Client: The target is a DUF452 family protein from Cryptobacteroides.

Target sequence: MIQKFLKKEGRPSLLLIFGGWGTWPGLFSGYSYPEGSDVLLCCDYRSPDFDAGLLTGYGSVDLVAWSMGVWTAAHVLSGTGLEACPLRRRIAVNGTMYPVDDLRGIPVRVFEGTLERMSRPVLDKFVRRMCGKNLEEYLSRRPERSPEELKDELAALYTAVKGSGVCCDFRWDVAVIGREDMIFPAENQRRAWTGIRTAEMDAPHYGKELFEYAIGRND

Starting binder: DVALDGAIKRLFSALIRDPDDAALFRRLYATIEERAERSGSPSSSPEDVAANRREIEELFVLVRAAEGDLERRARIRSELYALVLFNG

Predicted complex (target, then binder):
Amino acid sequence: MIQKFLKKEGRPSLLLIFGGWGTWPGLFSGYSYPEGSDVLLCCDYRSPDFDAGLLTGYGSVDLVAWSMGVWTAAHVLSGTGLEACPLRRRIAVNGTMYPVDDLRGIPVRVFEGTLERMSRPVLDKFVRRMCGKNLEEYLSRRPERSPEELKDELAALYTAVKGSGVCCDFRWDVAVIGREDMIFPAENQRRAWTGIRTAEMDAPHYGKELFEYAIGRND
Amino acid sequence: DVALDGAIKRLFSALIRDPDDAALFRRLYATIEERAERSGSPSSSPEDVAANRREIEELFVLVRAAEGDLERRARIRSELYALVLFNG
């Protein structure tokens, strides 16, 4: 994966962000980040490689994971033996531990159809469903990744999900659910997060307000 | 068109919960037809539209047969979403 500091000022805490499928660093620019934290973005899951060395030296690490980043973060962070990296707060946003699942994630036939038929028109329709009312704001960030690159990332994610089980030991503190999410349906998210604290918002799958809410939580 | 896609999703979910609701069926077909008319790339012939409608109806027969089977009904919803998203 790509790991990029969005803010690196030698702060004592780290905000660790796992993006969704199709994320690029520009997607998370200009947000109101905590003053006391550096910010590290992880995205582009064509490779599962994760350098945990970038987390060393921080007194605490807060995690915000979006969409497919929820499953990805749980699997890479559970596998690293994070005794040297104290994850404190762990917030999931519009994603689940069952990312390709008819009851708890993205509906299987919709995920497979998106992958199998990936093209510019399919991508454009996906972006409209993902963004809803936030489409103009999303497009203003100038998404640059091609359908071919995004197909490769989605295929890599599907292979990883099929080849790995759900990590039963990775604990989440809060799941933030967009009521208007057309990618991870809200009813599927509610089912996946049974027994975990949830916060619901009138938001689609993508939104600046959604991400700033998750970033700004003090729990 | 985002509003129409959202309405279609809500109508599928409502019909899975109450598959004998004729008013919901009528609203679903009207909404799918409106979305197809507003599409910038109309690719469906009258024959294709009729075939898609028949397949949707057959899937809802299977929903009724799967009463009490949450997983089977969720799989049928996934088929319904994919059918509209990729063939409408």

Consultant: Every structure and change in binding discussed here is a computed prediction, not a laboratory measurement.

Client: Round 1 makes S78K and F86L in the binder's fourth helix. S78 hydrogen-bonds to the target's D102 and R109 backbone, while F86 lies against target G113, T114 and R117. Which binds more tightly, this variant or the starting design?

Consultant: The starting design, by a wide predicted margin, so it is our incumbent, the best so far. The variant cannot be placed reliably on the target. Lysine may be too long for serine's niche, and leucine may cover less surface than the ring, but the effects cannot be separated.

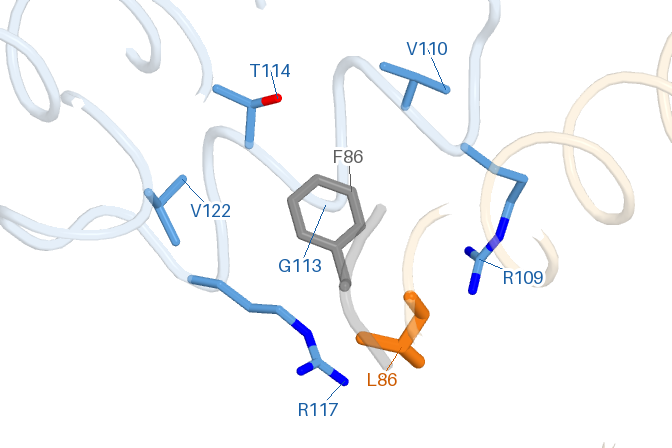
F86L overlaid on the earlier pose near target G113, T114 and R117, with the old side chain gray, the new one orange and target residues blue. Dashes in these pictures mark polar contacts in a single prediction; the text goes by what most predictions agree on, which may be fewer bonds.

Client: Round 2 pairs R77Y with F86H. Binder R77 forms a salt bridge with target E187 and hydrogen-bonds to the target's N188 and D102 backbone. F86 covers the target helix around G113. What's the binding outcome?

Consultant: A large predicted reduction. No dependable bound arrangement emerges. Tyrosine lacks the charge for that bridge, and histidine is more polar than phenylalanine, so either could be responsible.

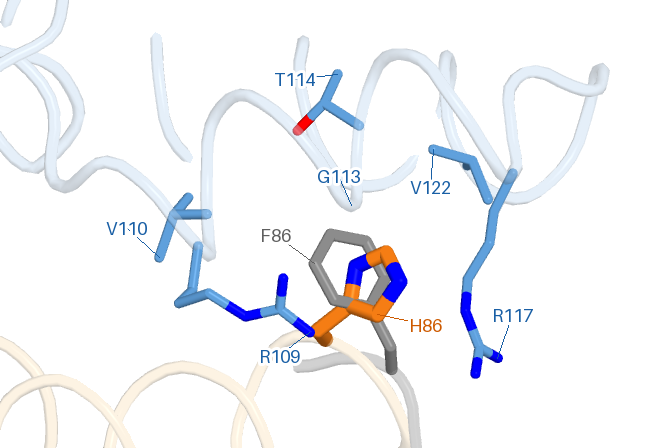
F86H overlaid on the earlier pose, beside target G113, T114 and R117.

Client: Round 3 tries D5E and E79G. D5, in the binder's first helix, touches target M182, and E79 forms a salt bridge with target R109. In which direction does the pair push binding?

Consultant: Steeply downward, in the prediction. The binder's position becomes uncertain. I suspect E79G, since glycine removes the charge pair and tends to destabilize helices, though the milder D5E may contribute.

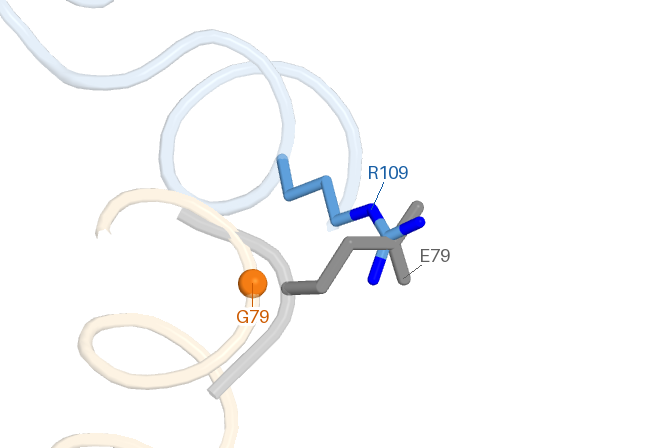
E79G shown with target R109.

Client: Round 4 brings R75L and F86V. Binder R75 only grazes target D102, whereas F86 rests on target G113, T114 and R117. Might this variant be expected to bind more poorly?

Consultant: Yes, far poorer binding is expected. There is no trustworthy complex to inspect, but valine is short and branches near the backbone, so it probably cannot reach across the surface that phenylalanine covers.

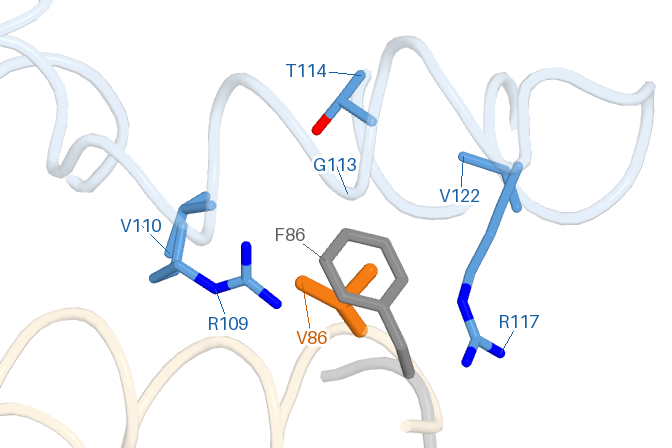
F86V superimposed on the earlier pose, near target V110, G113 and T114.

Client: Round 5 combines L70W and F86N. Binder L70 leans on target L103, and F86 again starts against the target helix. If we make these mutations, do we lose affinity?

Consultant: Yes, predicted affinity falls sharply, and no convincing placement remains. Tryptophan may crowd target L103, while asparagine offers little nonpolar surface. Every F86 replacement so far accompanies a heavy loss, which suggests the ring matters, although each comes with another mutation.

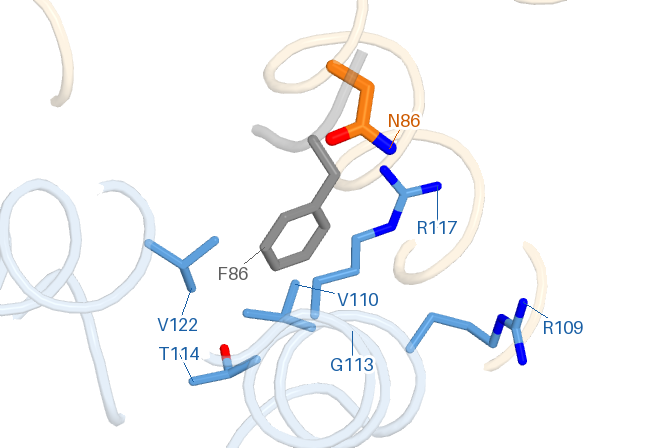
F86N laid over the earlier pose, with target G113, T114 and R117.

Client: Round 6 makes E79W and L85N. Binder E79 pairs with target R109, and L85 nestles against target V110 and R129. Could these weaken the interaction?

Consultant: Yes, they are predicted to weaken it greatly. The new contacts are too uncertain to read. Plausibly, tryptophan forfeits the attraction to target R109, and asparagine is a poor partner for the hydrophobic target V110.

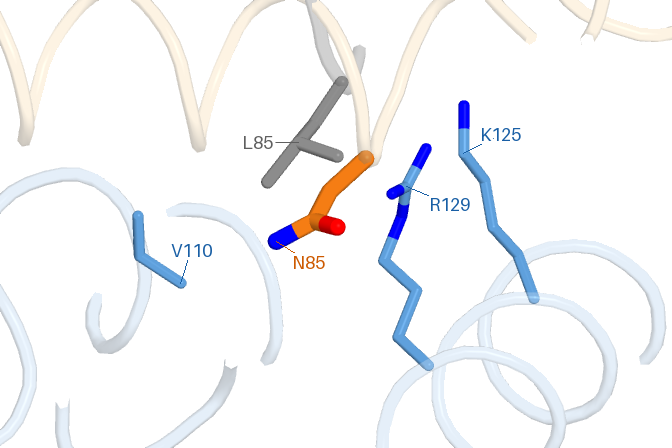
L85N beside target V110, K125 and R129.

Client: Round 7 has D5K and L85Q. Binder D5 touches target M182, and L85 meets target V110 and R129. Compare the variant with the incumbent: which binds more tightly?

Consultant: The incumbent, still the starting design, is predicted to bind far more tightly. The variant has no well-defined bound position. Glutamine again puts a polar group in leucine's place, and lysine adds positive charge toward an arginine-rich stretch of the target. Either might hurt.

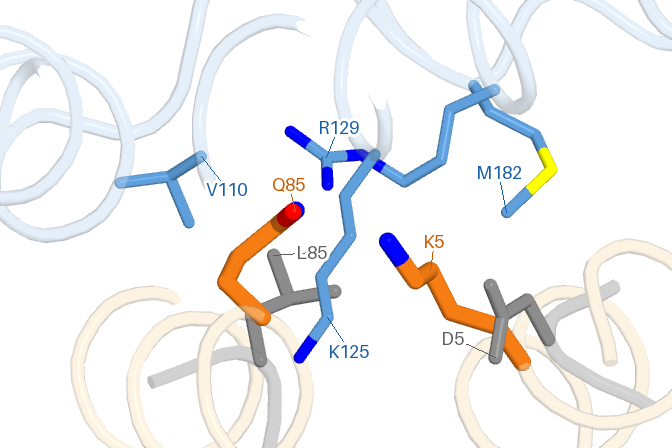
L85Q and D5K overlaid on the earlier pose, with target V110, K125, R129 and M182.

Client: Round 8 introduces G6L and R75A. G6, in the binder's first helix, hardly reaches target M182, and R75 just brushes target D102. What's the outcome for binding?

Consultant: A large predicted improvement, and both mutations enter the incumbent. L6 now presses against target E180 and M182, and binder R10 gains a hydrogen bond to the backbone of target R179. A75 remains marginal to the interface. Leucine probably fills space that glycine leaves empty and steadies the helix, though R75A may share the credit.

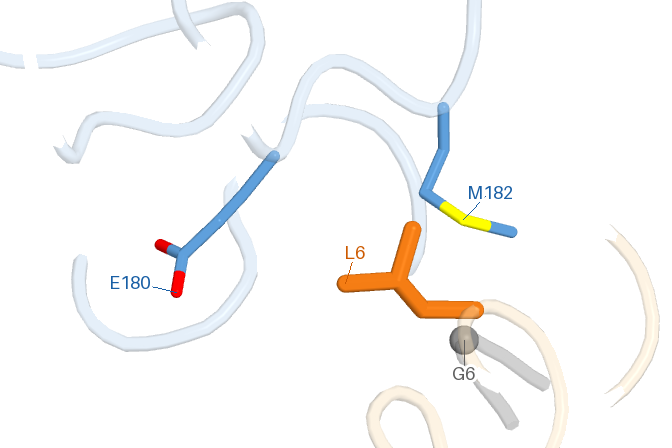
G6L with target E180 and M182.

Client: Round 9 applies A74M and R77K. Binder A74 sits against target D102 and L103, while R77 links the target's D102 backbone, E187 and N188. Which way does binding move?

Consultant: Far downward, according to the prediction. K77 keeps the salt bridge to target E187 but loses the hydrogen bonds. M74 retains only target L103, and binder R10 lets go of target R179. Positive charge alone may be insufficient, since arginine's broad, flat tip can engage partners in several directions. Methionine's bulk could also interfere.

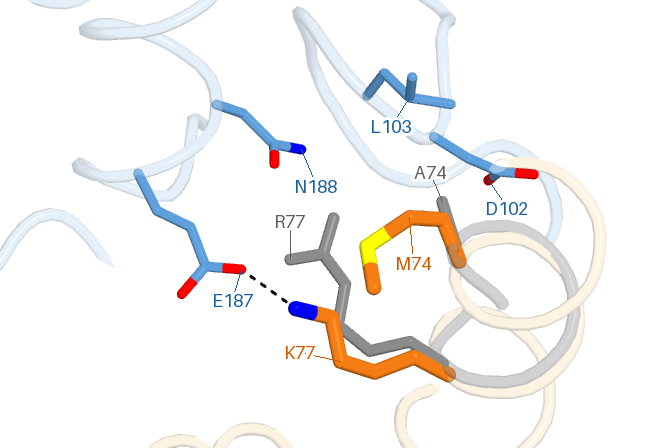
R77K and A74M among target D102, L103, E187 and N188.

Client: Round 10 is A82M alone. This alanine in the binder's fourth helix lies against target R109. Should we expect poorer binding?

Consultant: Yes, much poorer binding is expected. The complex is no longer credibly defined, and here a single mutation is responsible. The likely explanation is that the helices approach too closely to accommodate methionine.

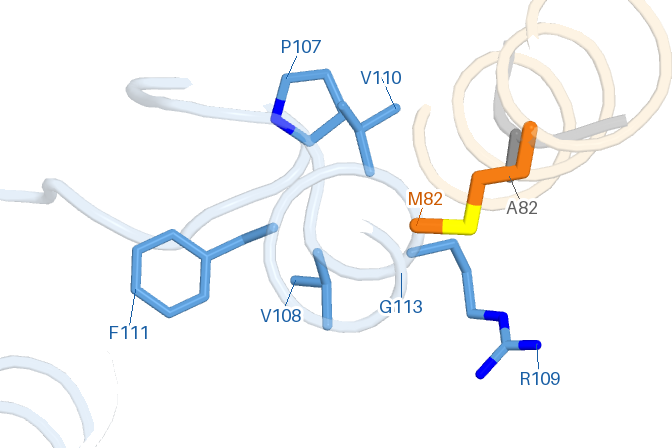
A82M superimposed on the earlier pose, near target R109, V110 and G113.

Client: Round 11 combines R77N and A82L, changing the binder arginine that bridges to target E187 and the alanine against target R109. Do we lose affinity?

Consultant: Yes, computed affinity drops a long way, with no reliable docking position. Leucine may crowd the interface much as methionine seems to, while asparagine is uncharged and probably too short to replace arginine.

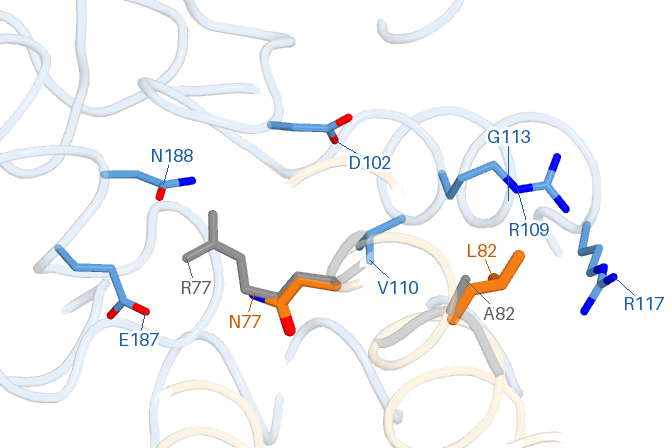
A82L and R77N with target D102, R109, V110, E187 and N188.

Client: Round 12 makes D48G in the binder's third helix and G88D at its tail. Neither original residue keeps consistent contact with the target. Could the pair weaken the interaction?

Consultant: Unlikely; the prediction is that it strengthens it, and both mutations are carried forward. D88 forms a salt bridge with target K125, while G48 still has no lasting contact. Binder D5 also gains a bridge to target R129, although binder R35 now sits near that same positive charge. An acidic tail plausibly suits this basic patch, but an indirect contribution from D48G remains possible.

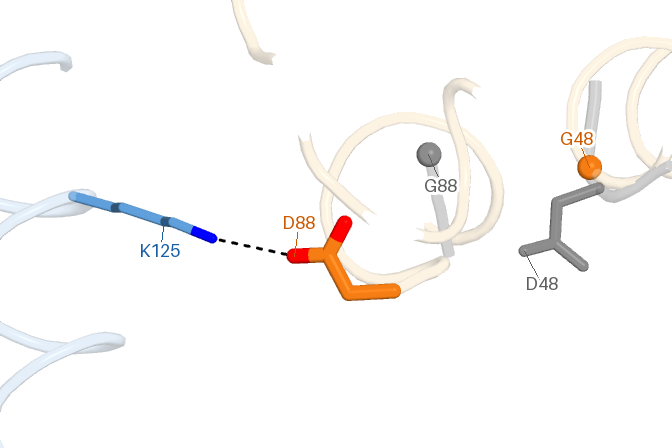
G88D and D48G, with the old binder laid onto the new pose and target K125 drawn.

Client: Round 13 tries L70F and R77A. Binder L70 touches target L103, and R77 engages target D102, E187 and N188. Which holds the target more tightly, the variant or the incumbent?

Consultant: The incumbent, by a large computed margin. F70 reaches both L103 and R191 on the target, but A77 makes no stable contact. Binder V2 and Y81 also lose their contacts with target R129 and V110, respectively. The added aromatic contact apparently cannot make up for arginine's polar network.

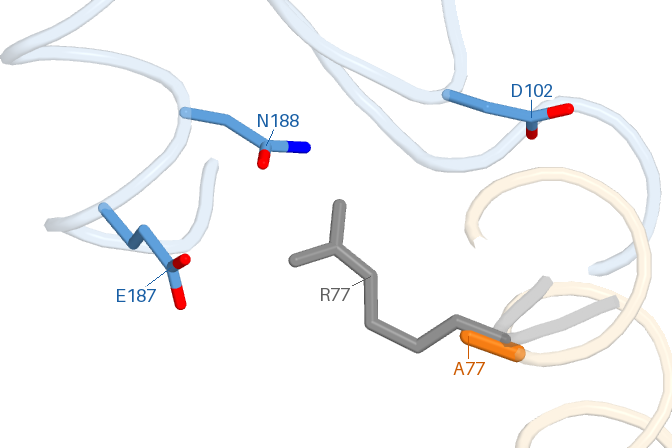
R77A near target D102, E187 and N188.

Client: Round 14 is K9M, in the binder's first helix. In the incumbent, K9 lies against target M182 and hydrogen-bonds to its backbone. What happens to binding?

Consultant: It is predicted to improve, so K9M joins the incumbent. M9 gives up the hydrogen bond but stays against target M182, and binder L85 gains a backbone hydrogen bond to target R129. Methionine probably offers similar packing without the cost of partly burying a charge.

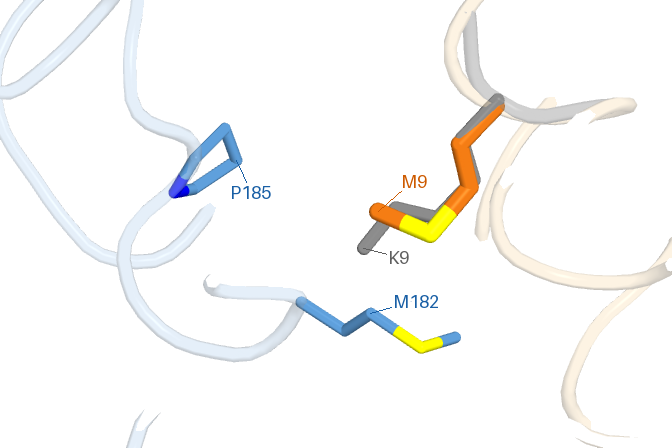
K9M beside target M182 and P185.

Client: Round 15 pairs L6I with L85K. Binder L6 contacts target E180 and M182, while L85 rests against target V110 and R129, its backbone bonded to the latter. In which direction does this push binding?

Consultant: Strongly downward in the prediction, so the incumbent stays. The binder shifts, I6 loses target E180, and binder R10 loses its bond to target R179. K85 keeps leucine's neighbors but drops the backbone bond and brings positive charge beside target R129. Repulsion and isoleucine's different branching may both contribute.

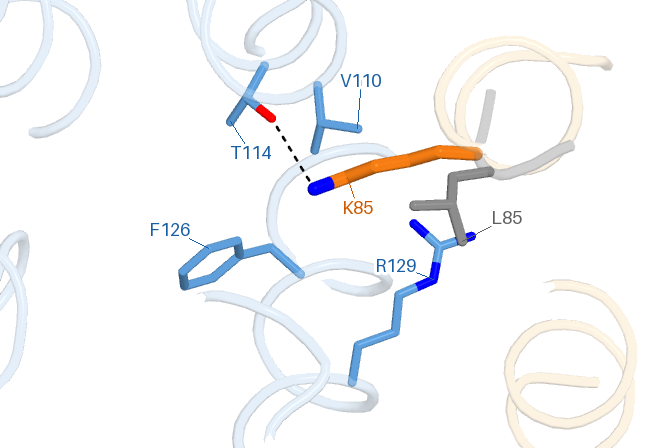
L85K with target V110, T114, F126 and R129.

Client: Which design ranks best overall?

Consultant: The one carrying G6L, K9M, D48G, R75A and G88D. It is predicted to bind far better than the start, with a confidently modelled interface.

Its sequence: DVALDLAIMRLFSALIRDPDDAALFRRLYATIEERAERSGSPSSSPEGVAANRREIEELFVLVRAAEGDLERRAAIRSELYALVLFND

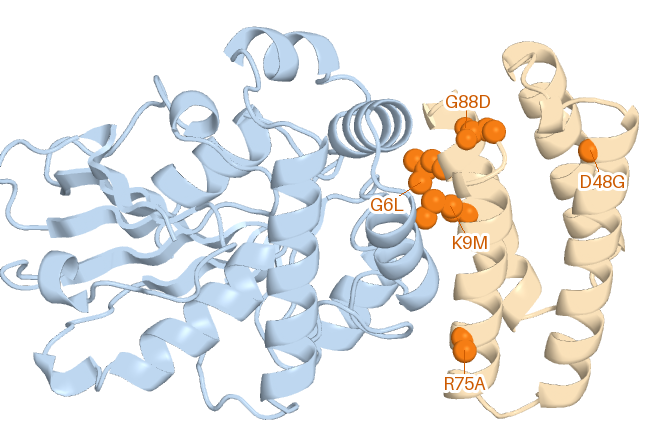
The whole final complex, with the target pale blue, the binder pale orange and side chains that differ from the start as orange spheres.

Client: What does this target want from a binder?

Consultant: The predictions favor a closely fitting fourth helix. That means arginine at 77 for target D102, E187 and N188, a small hydrogen-bonding serine at 78, and glutamate at 79 and alanine at 82 against target R109. Leucine at 85 and phenylalanine at 86 cover the surface around target V110.

On the first helix, they favor leucine at 6 and methionine at 9, both nonpolar, against target M182. Acidic residues at binder positions 5 and 88 complement the target's K125 and R129.

They argue against bulk at 82, polar or positive side chains at 85, smaller or more polar ones at 86, and replacing arginine at 77. The evidence is firmest at 9 and 82, where mutations stand alone; the other preferences are inferred from paired mutations and modelled contacts.